# Mutating a nanobody against archaeal ribosomal protein eL31

The target is the large ribosomal subunit protein eL31 from Archaea.

Target sequence: MAEVVDERVYTVPLRDAKKAPLKKRAPRAVKALRQFIERHMKAEEVRIGNDVNEKIWERGIKKPPSKIRVRAVKYADGTVEVRLAE

Starting nanobody, numbered sequentially along its chain: EVQLVESGGGVVQPGRSLRLSCAASGFKLIYYSMHWVRQAPGKGLEWIGNILSEDFIAYNPSLKSLVTISRDDSTNTLYLQMNSLRAEDTAIYYCARTDGRVGGARAKLAYWGKGTLVTVSS

Predicted starting complex, target first:
């Protein structure tokens, strides 16, 4: 079943990435986003969209944003797809 | 204001293809999850699929081999390509948009077009 079962808009805090060494901050921010979605939507799998990844990396590996606004859609198989929200 | 207008419906023979259009105004469709839904005579609504982004397009498994959803950002138009049409595909086809809620609230399909009728008949 791949039908949509839930859709939510979140502003996800990413400030915990600043606890990582400078060269690991953007990857840590992506991980923080993934973990946020896993907890809040009980996702079995999280797929991060290219637009989200580009936003997190746009100022380089050392300067991810402190928060990011996303639209997340959960499907019946437990997959959640995540893209930027307006 | 938000408007959705479907077009491209009509009478087609079984086995043929048809492309439906949904012209959006009052918002940019690239920012929303956009859906196609149909209703056959005497039946309930059947979800066809959605496009969340170019990377994320999902379909009803029973229709997956028959349909393709796409969009054109420059014309703010959503499309449904249907192939190998059968009599059971006779329905009114709607496009719909969520209400765009913020803060983790569950989204609803709040904006609908009037629909476009597709009749598959030999």
């Amino acid at each position: 079943m791949a039908e949509v079962v839930d859709e939510r808009v979140y502003t996800v805090p990413l400030r915990d990435a600043k606890k990582a060494p400078l060269k690991k901050r953007a990857p840590r921010a992506v991980k923080a986003l993934r973990q946020f979605i896993e907890r809040h939507m009980k996702a079995e799998e999280v797929r991060i969209g290219n637009d989200v990844n580009e936003k997190i990396w746009e100022r380089g590996i050392k300067k991810p944003p402190s928060k990011i606004r996303v639209r997340a859609v959960k499907y019946a198989d437990g997959t959640v797809e995540v893209r930027l929200a307006e | 204001e938000v408007q959705l207008v479907e077009s491209g419906g009509g009478v087609v023979q079984p086995g043929r293809s048809l492309r439906l259009s949904c012209a959006a105004s009052g918002f940019k469709l690239i920012y929303y999850s956009m859906h196609w839904v149909r209703q056959a005579p005497g039946k309930g609504l059947e979800w066809i699929g959605n496009i969340l982004s170019e990377d994320f397009i999902a379909y009803n498994p029973s229709l997956k081999s028959l349909v393709t959803i796409s969009r054109d950002d420059s014309t703010n138009t959503l499309y449904l390509q249907m192939n190998s049409l059968r009599a059971e595909d006779t329905a009114i086809y709607y496009c719909a948009r969520t209400d765009g809620r913020v803060g983790g609230a569950r989204a609803k399909l709040a904006y609908w077009g009037k629909g476009t009728l597709v009749t598959v008949s030999s």

All structures and outcomes here come from comparing computer predictions, and none has been measured.

## Ala107Asp

Binder Ala107, in CDR3, rests against target Glu7, and their backbones share a hydrogen bond. The binder with Ala107Asp should bind less avidly than the starting design, our first reference. The variant has no reliable modelled pose. A plausible cause is repulsion between the new carboxylate and the acidic target residues Asp6 and Glu7.

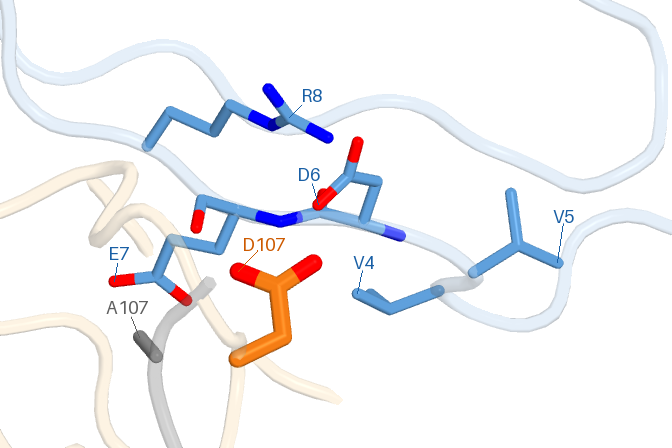
Ala107Asp laid onto the earlier pose near target Asp6, Glu7 and Arg8, with the old side chain gray, the new one orange and target residues blue. Throughout, dashed lines are the polar contacts of just the one model drawn; the text goes by what most predictions agree on, which may be fewer bonds.

## Asp55Glu/Ala58Arg

In CDR2, Asp55 hydrogen-bonds to target Asn50, and Ala58 lies against target Tyr75. If Asp55Glu/Ala58Arg is tested, it should come out far ahead of the reference, and both mutations are carried forward.

Glu55 keeps a hydrogen bond to the backbone of target Asn50 and touches Gly49. Arg58 packs against target Ala2 and Tyr75 and forms salt bridges with Asp77 and Glu81, although the target's like-charged Arg47 is close. Elsewhere, binder Tyr32 gains a hydrogen bond to target Glu86, while CDR3 loses its backbone bonds to target Val9 and its salt bridge to Asp6. A long, positive side chain reaching an acidic patch probably explains much of the gain, though this pair does not separate the mutations.

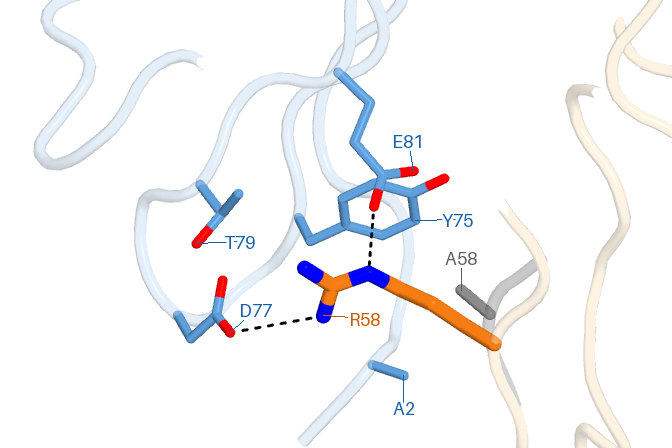
Ala58Arg with target Ala2, Tyr75, Asp77 and Glu81.

## Gly104Asp

Gly104 in CDR3 now only grazes target Asp6 and Arg8. If the binder is given Gly104Asp, it is predicted to bind much as before, so the reference stays. Asp104 makes no lasting contact with the target, which probably explains why the added charge matters so little.

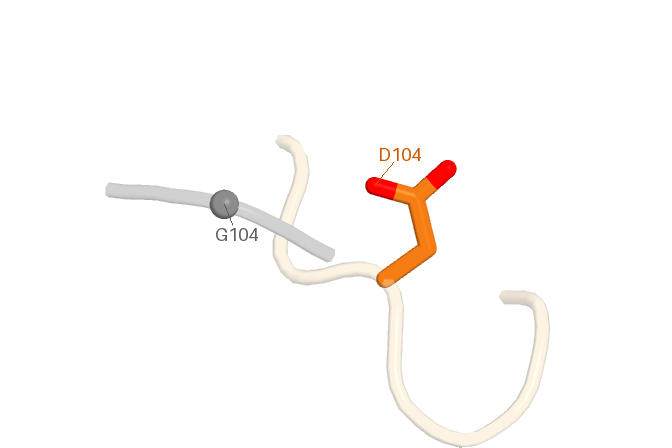
Gly104Asp, with the old binder laid onto the new pose and no target residue near enough to draw.

## Glu55Thr/Arg58Met

Binder Glu55 meets target Gly49 and Asn50, while Arg58 pairs with target Asp77 and Glu81. Computationally, the binder carrying Glu55Thr/Arg58Met binds very unfavorably compared with the reference. No dependable pose emerges. Methionine is long but uncharged, so losing the salt bridges is a likely cause, although the shorter, branched Thr55 may contribute.

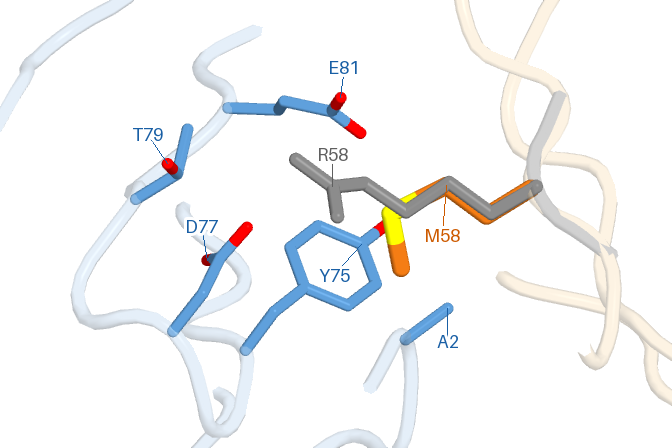
Arg58Met laid onto the earlier pose beside target Tyr75, Asp77 and Glu81.

## Arg58Pro

This mutation changes only Arg58, which lies against target Ala2 and Tyr75 as well as making its salt bridges. The predicted effect of Arg58Pro on binding, judged against the reference, is a large reduction. The binder can no longer be placed with confidence. Position 58 evidently matters on its own, but proline both removes the charge and restricts the backbone, and either could be responsible.

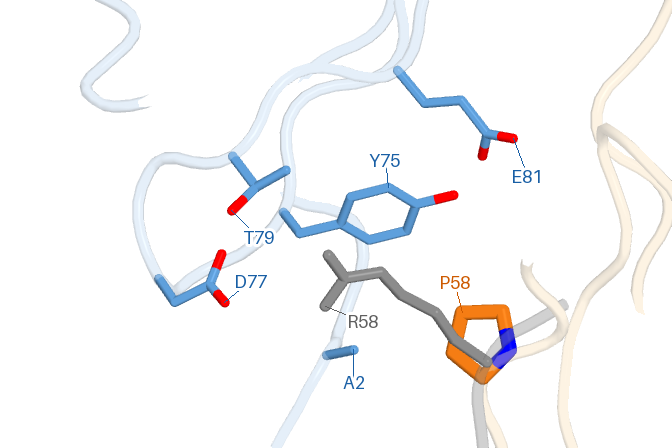
Arg58Pro with target Ala2, Tyr75, Asp77 and Glu81.

## Ser53Arg/Arg58Pro

Here the same replacement of the salt-bridging Arg58 is joined by a mutation at CDR2 Ser53, which brushes target Arg83. The binder with Ser53Arg/Arg58Pro is expected to bind far less avidly than the reference. Its pose is again uncertain. Since proline alone causes a large drop, we learn only that Arg53 does not rescue it.

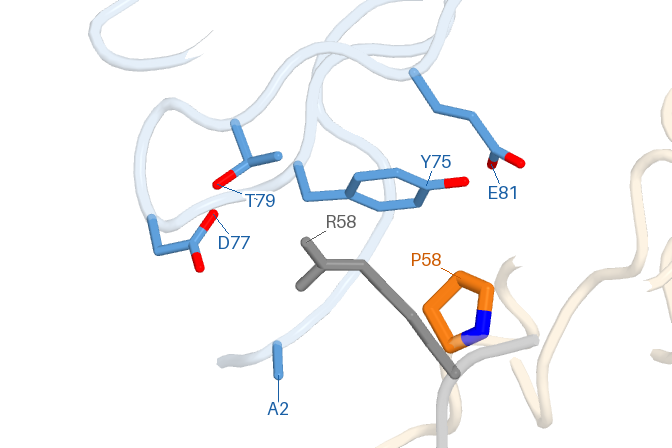
The Arg58Pro mutation of this pair, near target Tyr75, Asp77 and Glu81.

## Leu52Phe

Leu52 in CDR2 sits among target Arg71, Val73, Glu81 and Arg83, and its backbone hydrogen-bonds to that Arg83. If Leu52Phe is tested, it should come out ahead, and this variant becomes the reference.

Phe52 keeps the same partners, but its neighbors gain contacts: Ser53 and Phe56 settle against target Arg83, and Glu55 against target Asn50. Binder Thr98 stops packing against target Glu7. The flat ring probably gives better cover to the surface formed by the valine and the hydrocarbon stems of the charged residues.

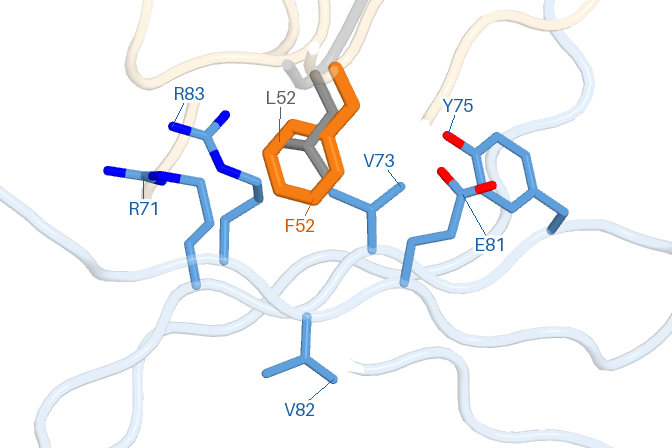
Leu52Phe among target Arg71, Val73, Glu81 and Arg83.

## Tyr31Asn/Tyr32Leu

In CDR1, Tyr31 leans on target Glu86 and hydrogen-bonds through its backbone to target Arg71, which Tyr32 also touches. Given Tyr31Asn/Tyr32Leu, the binder is predicted to bind worse than the reference.

The contacts with target Arg71 survive, but Asn31 no longer packs against Glu86, and binder His35 loses touch with target Val4. The smaller side chains probably cover less of the target, though the loss cannot be assigned to either one.

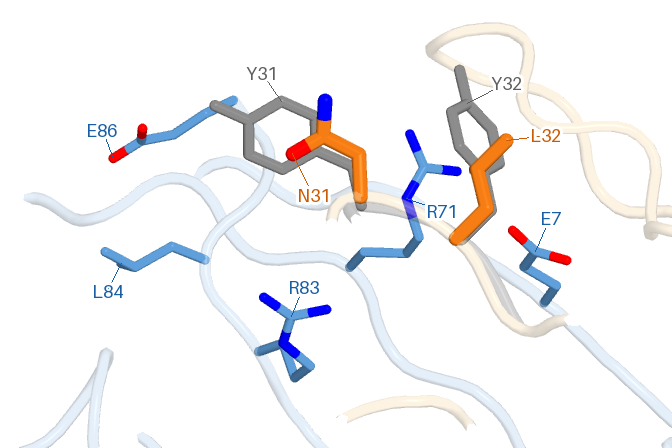
Tyr31Asn/Tyr32Leu with target Glu7, Arg71, Arg83 and Glu86.

## Ser33Ile/Phe52Gln

Ser33 in CDR1 lies just within reach of target Val4, Val73 and Tyr75, while Phe52 covers the target patch around Val73 and Arg83. Computationally, Ser33Ile/Phe52Gln compares very unfavorably with the reference. There is no trustworthy pose to inspect. A flexible, polar glutamine may be a poor substitute for the ring, and the branched isoleucine may also fit badly.

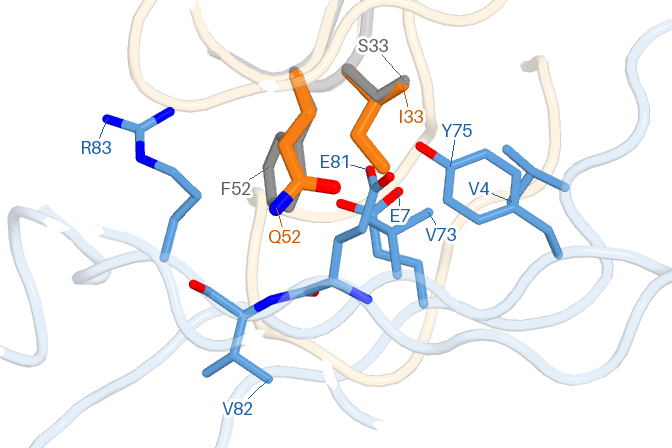
Ser33Ile/Phe52Gln laid onto the earlier pose near target Val4, Val73, Tyr75, Glu81 and Arg83.

## Ser33Leu/Gly100Arg

Binder Ser33 has only glancing contacts, and Gly100 in CDR3 hydrogen-bonds through its backbone to target Arg71. The predicted effect of Ser33Leu/Gly100Arg on binding is an improvement, making this the new reference.

Leu33 now packs against target Val73, whereas Arg100 gives up the backbone bond and merely skims target Glu7. Binder His35 loses its contact with target Val4, and Arg58 its salt bridge to target Asp77. The hydrophobic contact between leucine and valine is the likelier source of the gain, but neither mutation is tried alone.

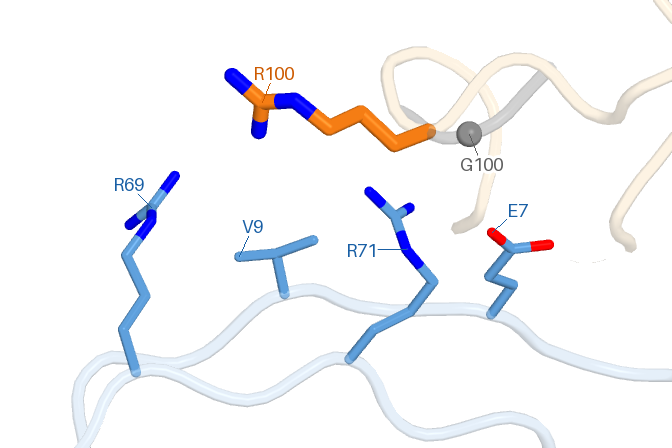
Gly100Arg with target Glu7, Val9, Arg69 and Arg71.

## Leu33Thr/Lys108Tyr

Binder Leu33 rests on target Val73, while Lys108 in CDR3 has no stable partner on the target. The binder with Leu33Thr/Lys108Tyr is expected to bind far less avidly than the reference.

Thr33 trades that packing for a hydrogen bond to target Glu7, and Tyr108 finds no steady contact. Binder Tyr32 comes away from target Arg71, and Ser53 and Phe56 from target Arg83, although Phe52 reaches target Ala72 and Arg58 regains target Asp77. The lost packing may outweigh these gains, but an indirect effect of Tyr108 remains possible.

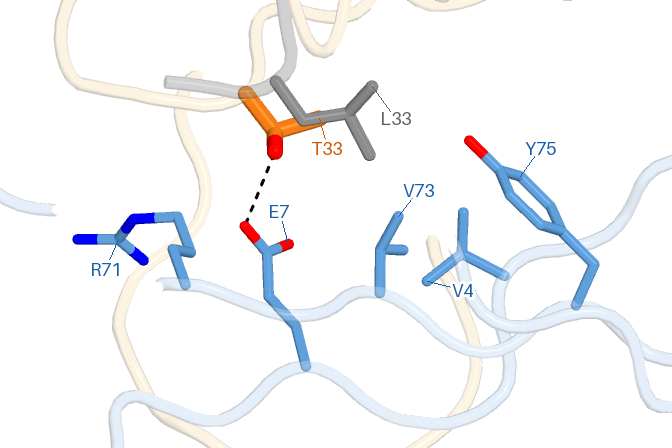
Leu33Thr with target Val4, Glu7, Arg71 and Val73.

## Ala105Arg

Ala105 in CDR3 makes only faint contact with target Val5. If Ala105Arg is tested, it should come out about level with the reference, which is kept. Arg105 brushes target Val5 and Asp6 without forming a salt bridge, suggesting that a nearby opposite charge adds little at this loosely engaged position.

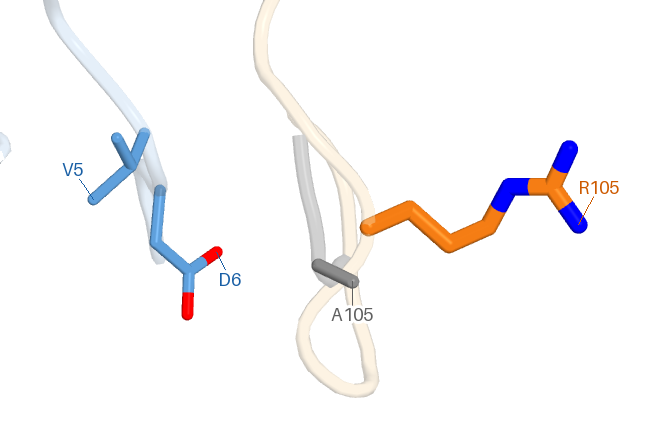
Ala105Arg beside target Val5 and Asp6.

## Tyr31Thr/Ala107Ile

In the current reference, Tyr31 lies against target Ala85 and Glu86, and Ala107 hardly reaches target Val4. If the binder is given Tyr31Thr/Ala107Ile, it is predicted to bind worse.

Thr31 keeps the backbone bond to target Arg71 but loses the tyrosine's packing, while Ile107 and Leu33 both pack against target Val4. As with Asn31, the missing ring is a reasonable suspect, though each case includes a second mutation.

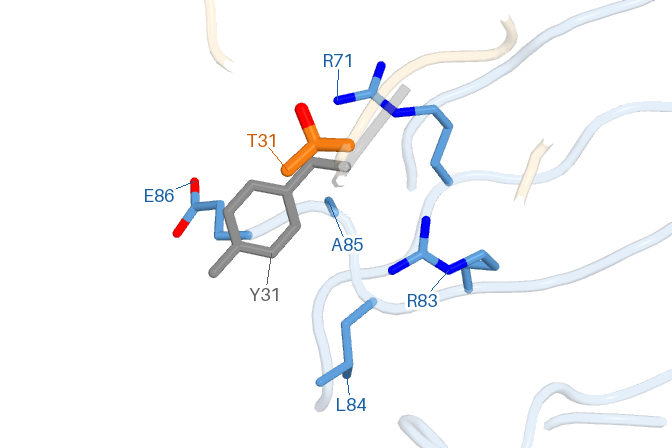
Tyr31Thr with target Arg71, Ala85 and Glu86.

## Phe52Trp/Gly103Gln

Binder Phe52 contacts target Arg71, Val73, Glu81 and Arg83, and Gly103 in CDR3 grazes target Arg8. Computationally, the binder carrying Phe52Trp/Gly103Gln binds much less favorably than the reference.

Trp52 keeps the old partners and adds target Val82, while Gln103 has no lasting contact. Binder Glu55 gains a backbone hydrogen bond to target Arg47 and Arg58 regains target Asp77, but Tyr31 loses its backbone bond to target Arg71. The larger ring may nudge CDR1 out of place, or the CDR3 loop may need glycine's flexibility.

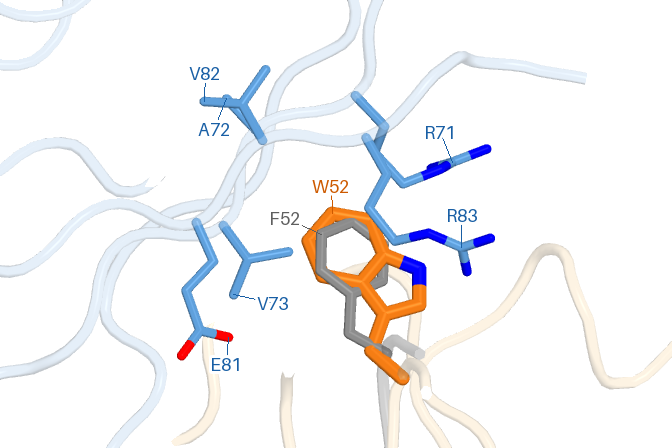
Phe52Trp among target Arg71, Val73, Glu81, Val82 and Arg83.

## Ser53Arg/Arg100Tyr

Binder Ser53 now sits against target Arg83, and Arg100 lightly touches target Glu7. Judged against the reference, the predicted effect of Ser53Arg/Arg100Tyr on binding is a large reduction. No convincing pose is found. Arg53 would bring bulk and positive charge next to the target's arginine, a plausible problem, although Tyr100 may share the blame.

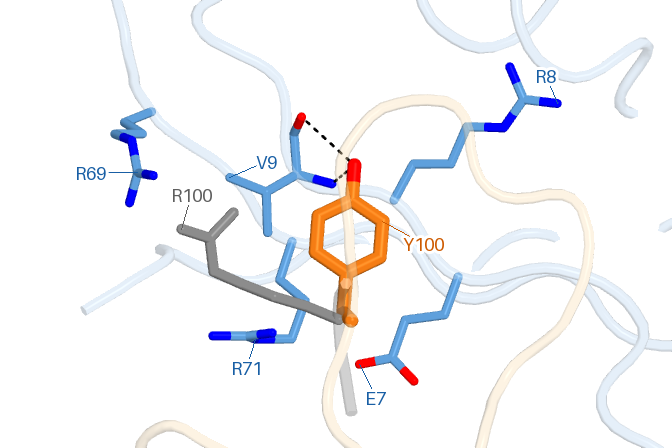
Arg100Tyr with target Glu7, Arg8, Val9, Arg69 and Arg71.

## Lys28Thr/Arg100Val

Lys28 in CDR1 and Arg100 in CDR3 make marginal contact with target Glu86 and Glu7, respectively. The binder with Lys28Thr/Arg100Val is expected to bind about as avidly as the reference, so neither mutation is kept.

Thr28 hydrogen-bonds to target Glu86 and Val100 packs against target Glu7 and Arg8, while framework Trp47 loses target Ala2. These changes may be minor or may cancel out.

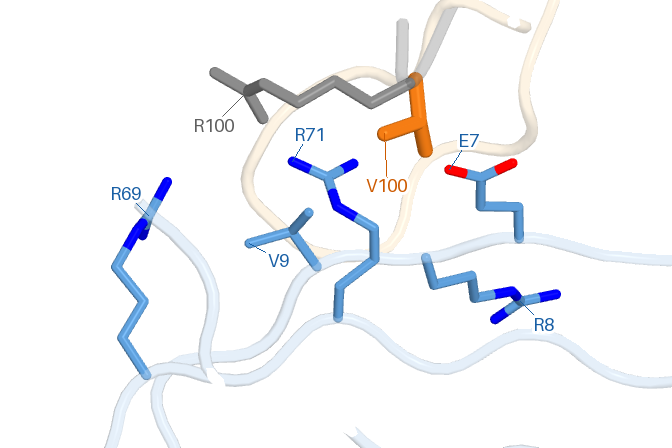
Arg100Val with target Glu7, Arg8 and Val9.

## Ile30Arg/Arg100Val

Ile30 in CDR1 hydrogen-bonds through its backbone to target Arg83, and Arg100 skims target Glu7. If Ile30Arg/Arg100Val is tested, it should come out roughly level with the reference, which again stays.

Arg30 preserves the bond, as a backbone contact allows, and Val100 again meets target Glu7 and Arg8. Together, the two valine variants suggest that position 100 does not need a positive charge.

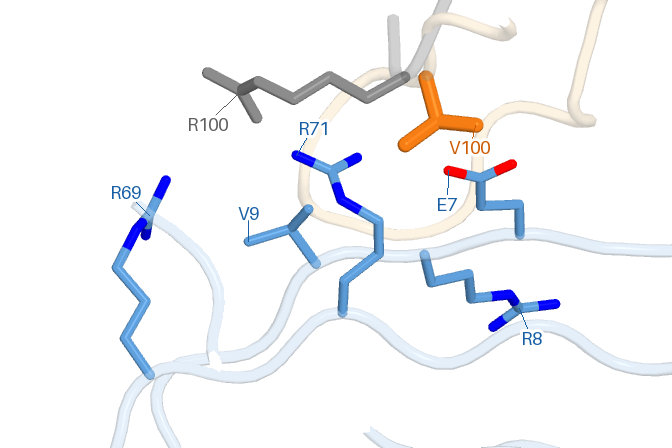
The Arg100Val mutation of this pair, near target Glu7, Arg8, Arg69 and Arg71.

## Phe52Leu

This mutation returns Phe52, on the target patch around Val73 and Arg83, to the original leucine. Given Phe52Leu, the binder is predicted to bind worse than the reference.

Leu52 has the same partners and Leu33 gains contact with target Glu7, but Ser53 and Phe56 no longer pack against target Arg83. This mirrors Leu52Phe and supports the idea that the ring helps seat its CDR2 neighbors.

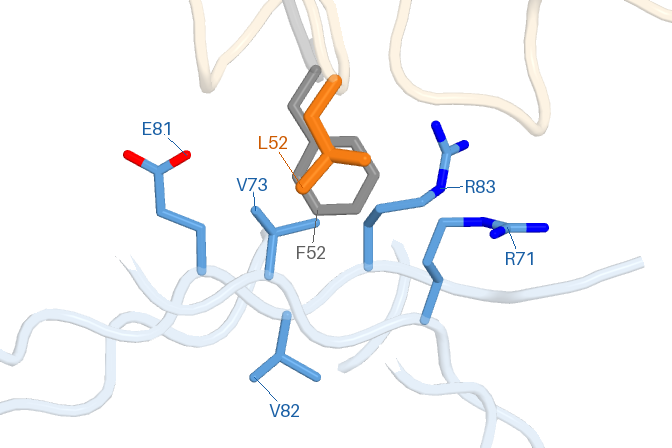
Phe52Leu among target Arg71, Val73, Glu81 and Arg83.

## Ser53Asp

Binder Ser53 rests against the positively charged target Arg83. The predicted effect of Ser53Asp on binding, relative to the reference, is a large reduction. The variant has no reliable pose, so contacts cannot explain why an apparently complementary charge fails. Since both Arg53 variants also fare badly, the site may prefer a small, neutral side chain.

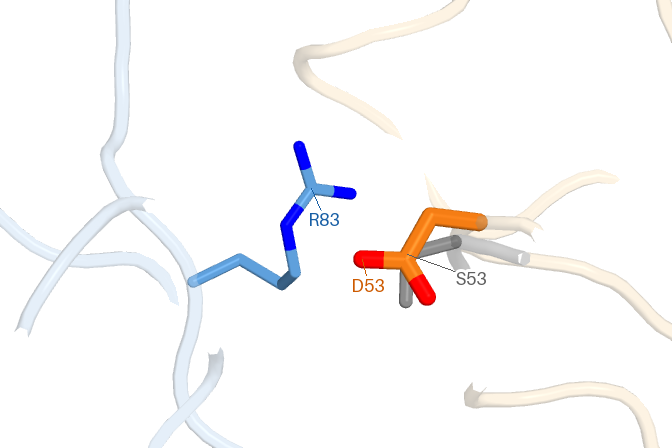
Ser53Asp laid onto the earlier pose beside target Arg83.

## The resulting design

The best design overall is the Ser33Leu/Gly100Arg variant, which differs from the start by Ser33Leu/Leu52Phe/Asp55Glu/Ala58Arg/Gly100Arg. It is predicted to bind far better than the starting nanobody, and its interface is modelled with confidence.

Final sequence: EVQLVESGGGVVQPGRSLRLSCAASGFKLIYYLMHWVRQAPGKGLEWIGNIFSEEFIRYNPSLKSLVTISRDDSTNTLYLQMNSLRAEDTAIYYCARTDRRVGGARAKLAYWGKGTLVTVSS

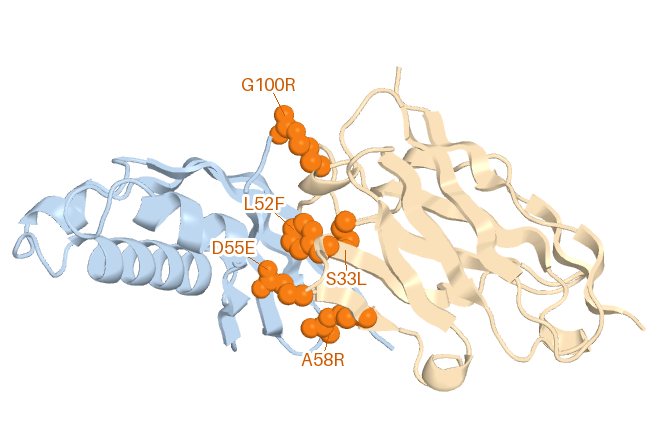
The whole final complex, with the target pale blue, the binder pale orange and side chains that differ from the start as orange spheres.

## What this target wants from a binder

The predictions favor an interface carried by CDR2 and CDR1. The clearest preference is phenylalanine at binder position 52, lying across target Arg71, Val73, Glu81 and Arg83. Arginine suits position 58, where it can pack against target Tyr75 and pair with Glu81. Around them, the favored design has a small, neutral Ser53 and an aromatic Phe56 against target Arg83, and Glu55 beside target Gly49 and Asn50.

In CDR1, where the evidence comes from paired mutations, the predictions favor leucine at position 33 against target Val73 and tyrosines at 31 and 32. The backbone hydrogen bonds from this loop to target Arg71 and Arg83 also appear worth keeping.

The predictions argue against proline at 58, aspartate at 53 or 107, and leucine at 52. With less certainty, they disfavor methionine at 58, arginine at 53, glutamine or tryptophan at 52, and threonine or isoleucine at 33. The mutations at binder positions 28, 30, 104 and 105, and valine in place of Arg100, make little computed difference.